The target is an acyl carrier protein from Lachnospiraceae.

Target sequence: MCNLEKYDEIFVDVFSIEEKNLNENIVRGAVKDWDSLGHVKLITTIEDVFNIMFDTEDILEFDSYDKGKEILKKYNITV

Starting antibody Fv, with heavy (HC) and light (LC) chains each numbered sequentially: VH: DVQLQESGPGLVKPSQSLSLTCSVTGYEGDSFLLANWIRQFPGNKLEWMGYIMYFIGPSYNPSLKNRVSITRDTSKNQFFLKLNSVTAEDTARYYCTRRGTPFDYWGQGTLVTVSA VL: DIVMTQSQKFMSTSVGDRVSITCKASQNVFFSRAWYQQKPGQSPKLLIYSASDRATGVPDRFTGSGSGTDFTLTINNMKSEDLADYFCQQSSITRKTFGAGTKLELK

The predicted pose of the binder on its target:
């Protein structure tokens, strides 16, 4: 699977969002299950899937689908 | 270089609690905010016990039925495992772990024997 | 709970062989699937993560494959240093479970 497919499947699995609805509107505060527990699930799943370790700043700033793509570039992951 | 070191008592009596410390050295950033506790039983079976992130509370293996507590001391860069009401079946080698680039991080593990 | 089953506890092999170690999950797992190697007296070591990606420093003779509930670790051109226990793992969301392990032995 390519990186984008992995990234998208994480969001689908963690938040129960249809893949076709993954876009710039997927932001924290607009997604029902993106509470503190959902955030932990998202972050730890991404770290496991891409074998990376986020800095604290990146964990805190990861507040949208699109922002997550930008953050992953720091870790040499292009999605 | 980053190292994880488990420490604590090697012998614990039944019905008491075991308490272990994971000390992280050689790490300069905040991204070492998550650690897992994994134990390995006689016979080599591995069991994930839970993890903690610094600002988001712990998540535990449900099979441990609230016997487990995982905490962190930010001032010492340490993670702690407490397991209550132990029995001989809790005899195992206990590891603290974290995945990360460039390495998968595991301590050497510490053996805890539960015996009267 | 997701049960990871490694049906062969022991596998006999020879240096140079192609070896396949299998693992079956009790339900579809997300692609957070991993393989670990453990040699006597050592901590487990990550070999394969995300189903098929090799961890840093892992030789290319190790490959991960499979889909759905069935996964395979393949060792091409087995070497004496590859004699170890091998564990599959899944990390569905925040829960992690391991197979019971497969010990690779010389014939």
């Amino acid at each position: 699977m390519c990186n984008l497919e992995k990234y998208d499947e994480i969001f689908v699995d963690v938040f129960s969002i249809e893949e076709k609805n993954l876009n710039e509107n997927i932001v924290r505060g607009a997604v029902k299950d993106w509470d503190s527990l959902g955030h932990v699930k998202l972050i730890t799943t991404i770290e496991d899937v891409f074998n990376i370790m986020f800095d604290t700043e990146d964990i805190l700033e990861f507040d949208s689908y699109d922002k997550g793509k930008e953050i992953l570039k720091k870790y040499n992951i292009t999605v | 270089d980053v190292q994880l070191q488990e420490s604590g008592p090697g012998l614990v009596k039944p019905s008491q609690s075991l308490s272990l410390t994971c000390s992280v050295t050689g790490y300069e950033g905040d991204s070492f905010l998550l650690a897992n506790w994994i134990r390995q039983f006689p016979g080599n079976k591995l069991e994930w016990m839970g993890y903690i992130m610094y600002f988001i509370g712990p998540s535990y293996n449900p099979s441990l039925k609230n016997r487990v507590s995982i905490t962190r001391d930010t001032s010492k860069n340490q993670f702690f495992l407490k397991l209550n009401s132990v029995t001989a079946e809790d005899t195992a080698r206990y590891y603290c772990t974290r995945r990360g680039t460039p390495f998968d991080y595991w301590g050497q593990g510490t053996l805890v024997t539960v015996s009267a | 709970d997701i049960v990871m089953t490694q049906s062969q506890k022991f596998m006999s092999t020879s240096v140079g062989d192609r070896v396949s170690i299998t693992c079956k999950a009790s339900q579809n797992v997300f692609f957070s699937r991993a393989w670990y190697q453990q040699k006597p007296g050592q901590s487990p070591k990550l070999l394969i993560y995300s189903a098929s990606d090799r961890a840093t420093g892992v030789p290319d003779r190790f490959t991960g494959s499979g889909s759905g509930t069935d996964f395979t670790l393949t060792i091409n051109n087995m070497k004496s240093e590859d004699l170890a226990d091998y564990f599959c793992q899944q990390s569905s969301i925040t829960r992690k479970t391991f197979g019971a392990g497969t010990k690779l032995e010389l014939k």

Nothing here has been measured: all structures and binding effects come from computational prediction.

The first trial combines HC T101G with LC F30K. HC T101 hydrogen-bonds to the backbone of target N51, and LC F30 rests against target E9 and D13. With both changes, the predicted verdict for binding is impairment, and the starting design remains the incumbent. The variant cannot be placed reliably. Glycine may cost a side-chain hydrogen bond and loosen CDR-H3, but the two effects are not separated.

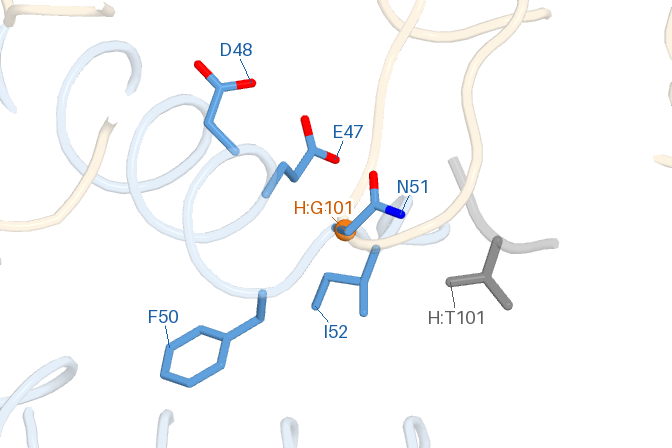
HC T101G overlaid on the earlier pose, with the old side chain in gray, the new residue in orange and target E47, D48 and F50 to I52 in blue. Throughout, dashed lines are the polar contacts of just the one model drawn; the discussion ignores those that don't recur across predictions.

Trial 2 tests HC L33F/LC Y49G. HC L33 contacts target T56, while the framework residue LC Y49 lies against target F50 and N51. Predicted binding worsens sharply, and no dependable pose emerges. Removing the tyrosine ring plausibly leaves a gap, although the bulkier HC F33 may also contribute.

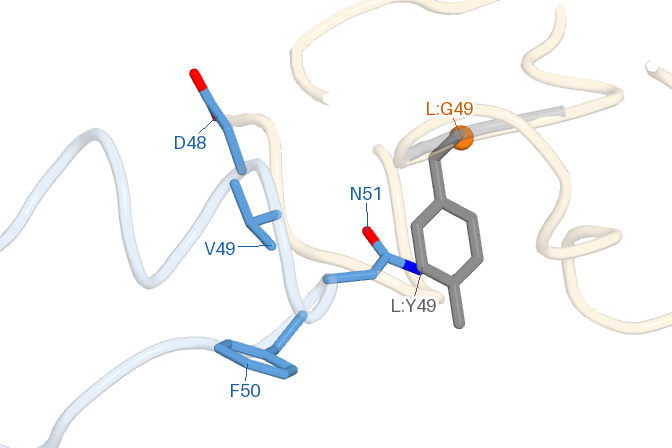
LC Y49G overlaid on the earlier pose, with target D48 to N51.

Trial 3 pairs HC L34T, at a leucine touching target T44, with LC F30K, again replacing the ring beside target E9 and D13. The mutant is classed as affinity-enhancing in the prediction and becomes the incumbent. LC K30 forms a salt bridge with target E9, suggesting that a cation suits this acidic helix. HC T34 has no steady contact, but HC Y54 now meets target I43 and T44 and hydrogen-bonds to E47, while a few other HC contacts lapse. The smaller threonine may let the heavy chain settle differently; neither change can be credited alone.

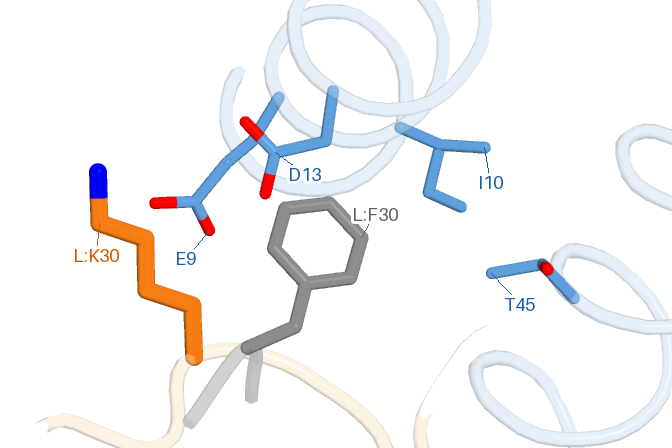
LC F30K with target E9, I10, D13 and T45.

Trial 4 introduces LC Y49L/D53N. The tyrosine covers target F50 and N51, and the aspartate, in CDR-L2, forms a salt bridge with target K6. Modeling suggests that the binder loses much of its affinity. Its position becomes uncertain, perhaps because leucine lacks the flat aromatic face, because asparagine lacks the charge, or both.

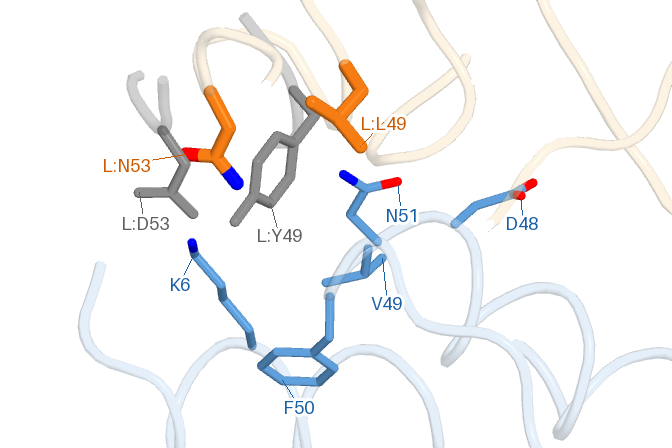
LC Y49L/D53N with target K6 and D48 to N51.

Trial 5 makes a single change, HC F32S, at a CDR-H1 residue that leans on target M53. With serine here, the computed verdict is severe impairment. No convincing complex is obtained. Methionine packs well against aromatic rings, and a small polar side chain probably cannot replace that contact or support the loop as well.

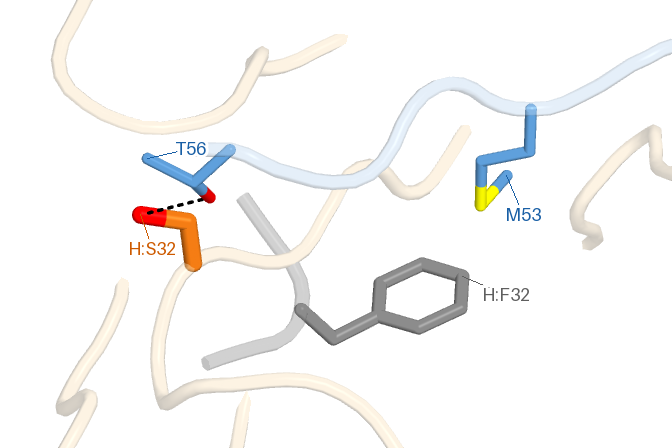
HC F32S with target M53 and T56.

Trial 6 tests LC F31M/Y49E. LC F31 contacts target E9, I10 and V49, and LC Y49 contacts target F50 and N51. Binding is predicted to worsen greatly, with no well-defined pose. Two rings disappear together, and the added negative charge is probably a poor match for a largely acidic target.

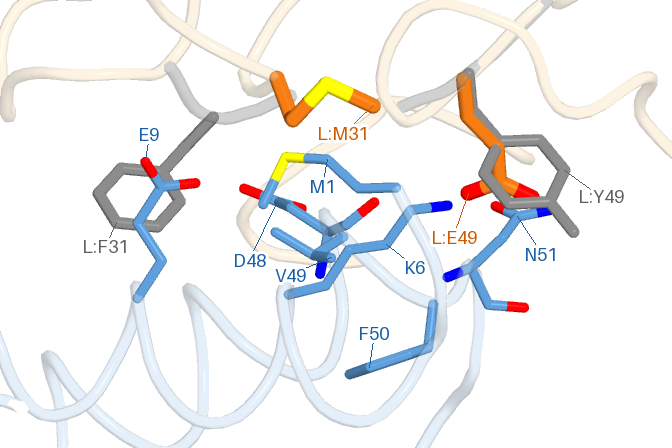
LC F31M/Y49E overlaid on the earlier pose, with target M1, K6, E9 and D48 to N51.

Trial 7 examines LC A55Y, at a CDR-L2 position with no steady target contact. The prediction classes this mutant as strongly affinity-reducing, and its placement is unreliable. No lost alanine contact accounts for this; the large ring may crowd neighboring binder residues.

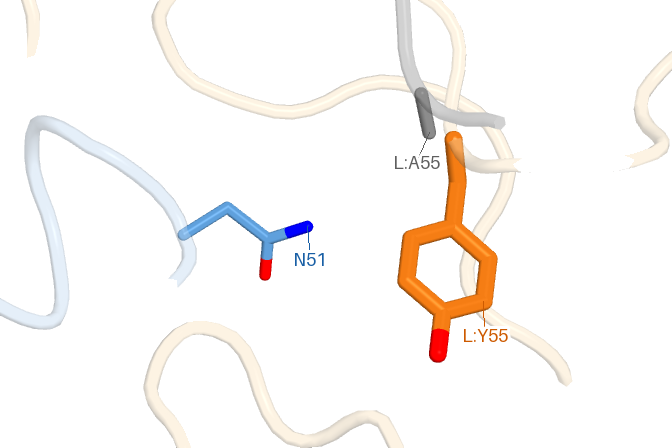
LC A55Y with target N51.

Trial 8 combines HC Y54S with LC F31L. HC Y54 spans target I43, T44, E47 and I59 and hydrogen-bonds to E47; LC F31 sits on target E9, I10 and V49. Modeling points to a large loss of affinity and yields no trustworthy pose. Serine is likely too short to stand in for tyrosine, and leucine may fill the phenylalanine site less well.

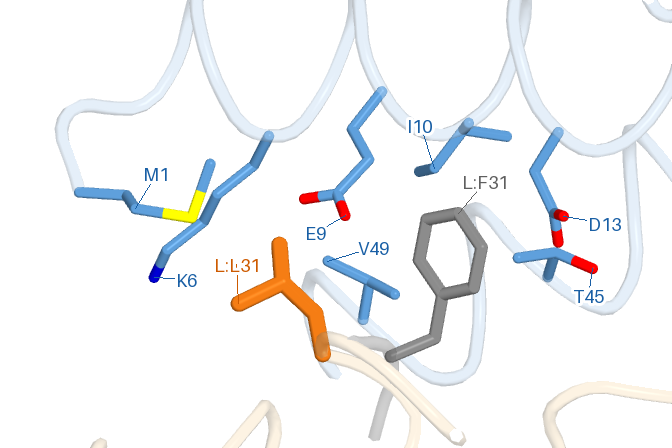
LC F31L with target M1, K6, E9, I10, D13, T45 and V49.

Trial 9 introduces LC F31S/Y49K, replacing the rings that face target E9, I10 and V49 and target F50 and N51, respectively. The expected verdict is again severe impairment, without a settled pose. Neither charge at LC 49 has compensated for losing both rings, which suggests a need for aromatic packing, although neither position is tested alone.

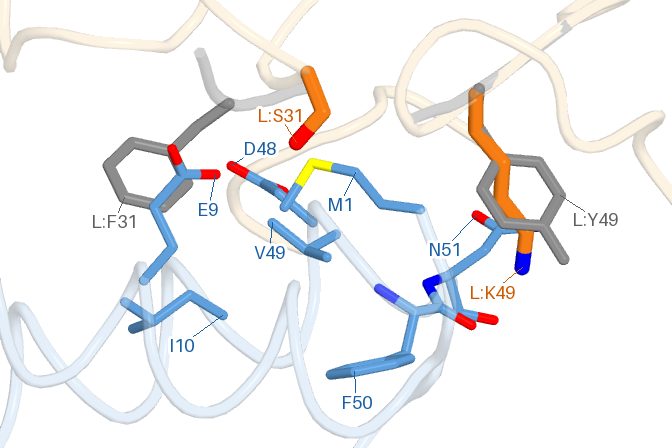
LC F31S/Y49K overlaid on the earlier pose, with target M1, E9, I10 and D48 to N51.

Trial 10 tests HC Y51F/F55V in CDR-H2. HC Y51 touches target T44, and HC F55 touches target T56 and L60. Computed binding worsens. HC F51 only grazes target V40, and HC V55 makes no steady contact. HC M53 takes over target I43 and T44 from HC Y54, which also loses its hydrogen bond to target E47. The smaller side chains appear to shift the loop unfavorably.

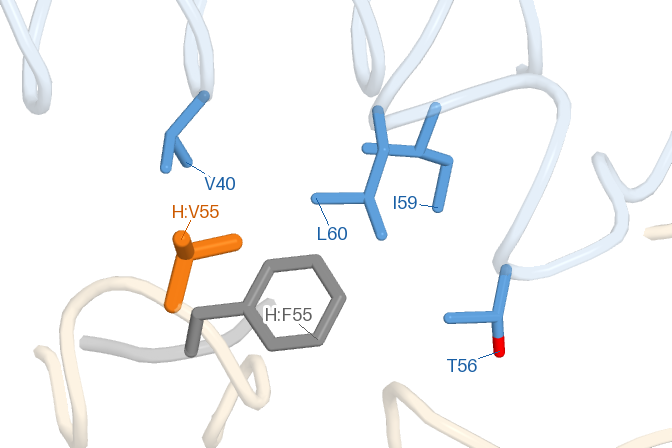
HC F55V with target V40, T56, I59 and L60.

Trial 11 applies HC R99G/P102M to CDR-H3. The arginine hydrogen-bonds to the backbone of target D48 and rests on target N51; the proline has no steady contact. The mutant is predicted to be strongly affinity-reducing, and its docking is unresolved. Glycine removes a cation from an acidic region, and both changes could make the loop more flexible.

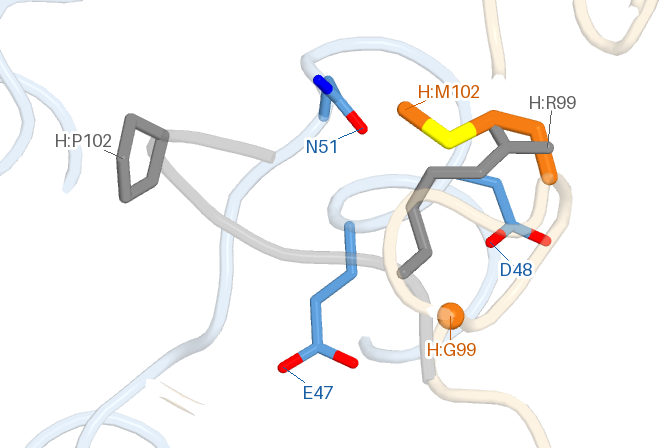
HC R99G/P102M overlaid on the earlier pose, with target E47, D48 and N51.

Trial 12 tests HC Y51N/T101I, at residues that contact target T44 and hydrogen-bond to the target N51 backbone, respectively. Modeling suggests that the binder loses affinity. HC I101 packs against target N51 and I52 and forms a backbone-to-backbone hydrogen bond with N51. However, HC N51 makes no steady contact, and CDR-H2 loses contacts with target L37, V40 and T56 while gaining one with T44. Those losses may outweigh what isoleucine adds.

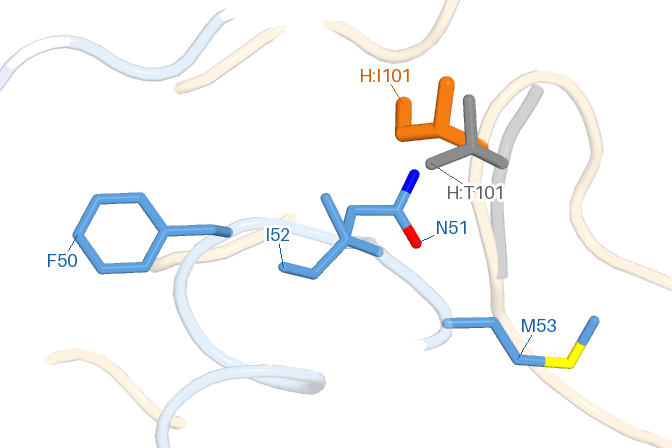
HC T101I with target F50 to M53.

Trial 13 combines HC S59E with LC S92R; neither serine has a steady target contact. The predicted verdict is improvement, and this variant becomes the incumbent. LC R92, in CDR-L3, forms a salt bridge with target D13, whereas HC E59 just brushes target L37. LC S50 gains a hydrogen bond to target K6, and LC contacts with target I10, V14 and K41 are lost. The new charge pair is the likelier explanation, though it is not isolated.

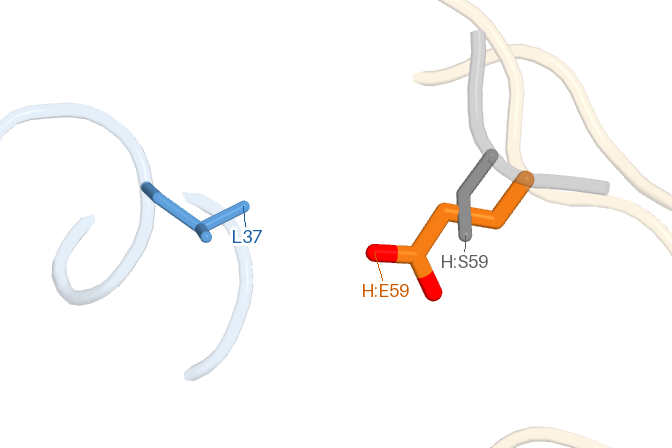
HC S59E with target L37.

Trial 14 tests HC L33F/Y54F. HC L33 is in marginal contact with target T56; HC Y54 covers target I43, T44, E47 and I59 and hydrogen-bonds to E47. Predicted binding worsens greatly. Both new phenylalanines lie against target T56, and HC Y51 and M53 pick up contacts on the target helix carrying V40, I43 and T44. The missing hydroxyl may have held the ring against target E47, but HC L33F also appears in the large loss of trial 2 and could share responsibility.

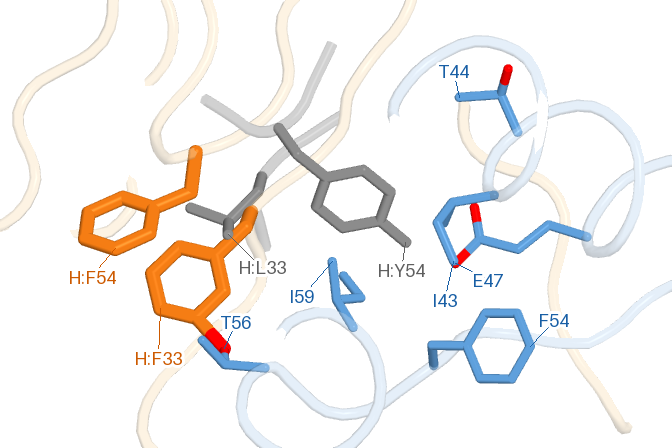
HC L33F/Y54F with target I43, T44, E47, F54, T56 and I59.

Trial 15 makes the single change LC S32R, at a CDR-L1 serine with no steady contact. The prediction classes the mutant as strongly affinity-enhancing, and it replaces the incumbent. LC R32 forms a salt bridge with target D48 and packs against target V49, while a few contacts with target K6, E9 and L37 drop away. Arginine likely suits this site because its long stem can cover the valine while its charged tip meets the aspartate.

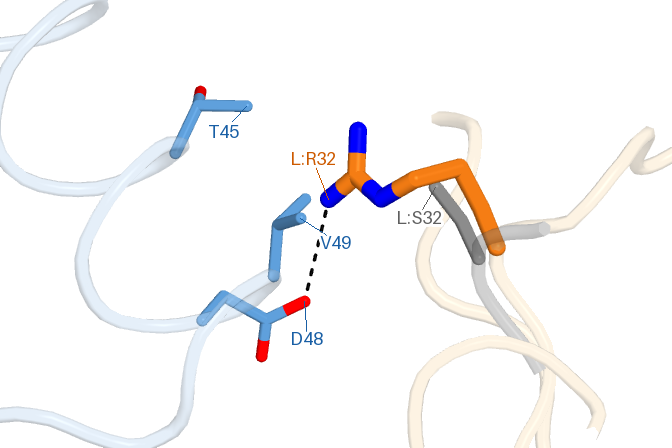
LC S32R with target T45, D48 and V49.

The best design overall carries HC L34T/S59E and LC F30K/S32R/S92R. It has a confidently modeled interface and is predicted to bind far better than the start. In this complex, HC E59 forms a salt bridge with target K41, and LC K30 retains its bridge to target E9.

Final sequence: VH: DVQLQESGPGLVKPSQSLSLTCSVTGYEGDSFLTANWIRQFPGNKLEWMGYIMYFIGPEYNPSLKNRVSITRDTSKNQFFLKLNSVTAEDTARYYCTRRGTPFDYWGQGTLVTVSA VL: DIVMTQSQKFMSTSVGDRVSITCKASQNVKFRRAWYQQKPGQSPKLLIYSASDRATGVPDRFTGSGSGTDFTLTINNMKSEDLADYFCQQSRITRKTFGAGTKLELK

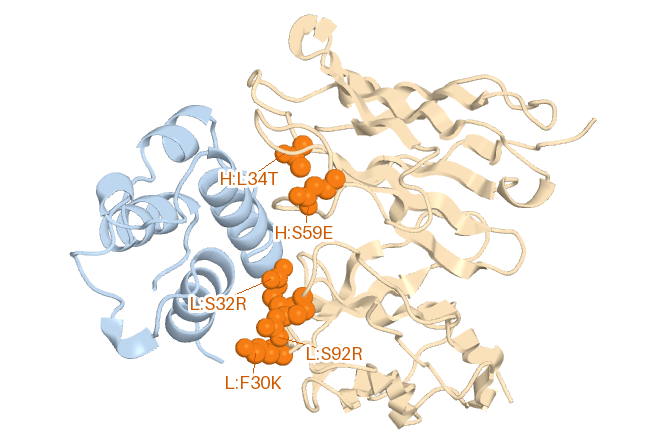
The final complex, with the target in pale blue, the binder in pale orange and side chains that differ from the start as orange spheres.

For this target, the predictions favor long cationic side chains facing its acidic helices: LC R32 and HC R99 at target D48, HC R98 at E47, LC K30 at E9 and LC R92 at D13. Support is clearest for LC R32, which is tested alone. Acidic side chains fit opposite the target's lysines, with LC D53 at K6 and HC E59 at K41.

The predictions also favor keeping the aromatic contacts: HC F32 on target M53, LC F31 on target V49 and the helix carrying E9, LC Y49 on target F50 and N51, and HC Y54 across target I43 to E47, with its hydrogen bond intact. Of these, only HC F32 is tested alone. They disfavor replacing these rings, trimming the CDR-H2 side chains at HC 51 and 55, placing glycine at HC 99 or 101, and adding bulk at LC 55 or possibly HC 33.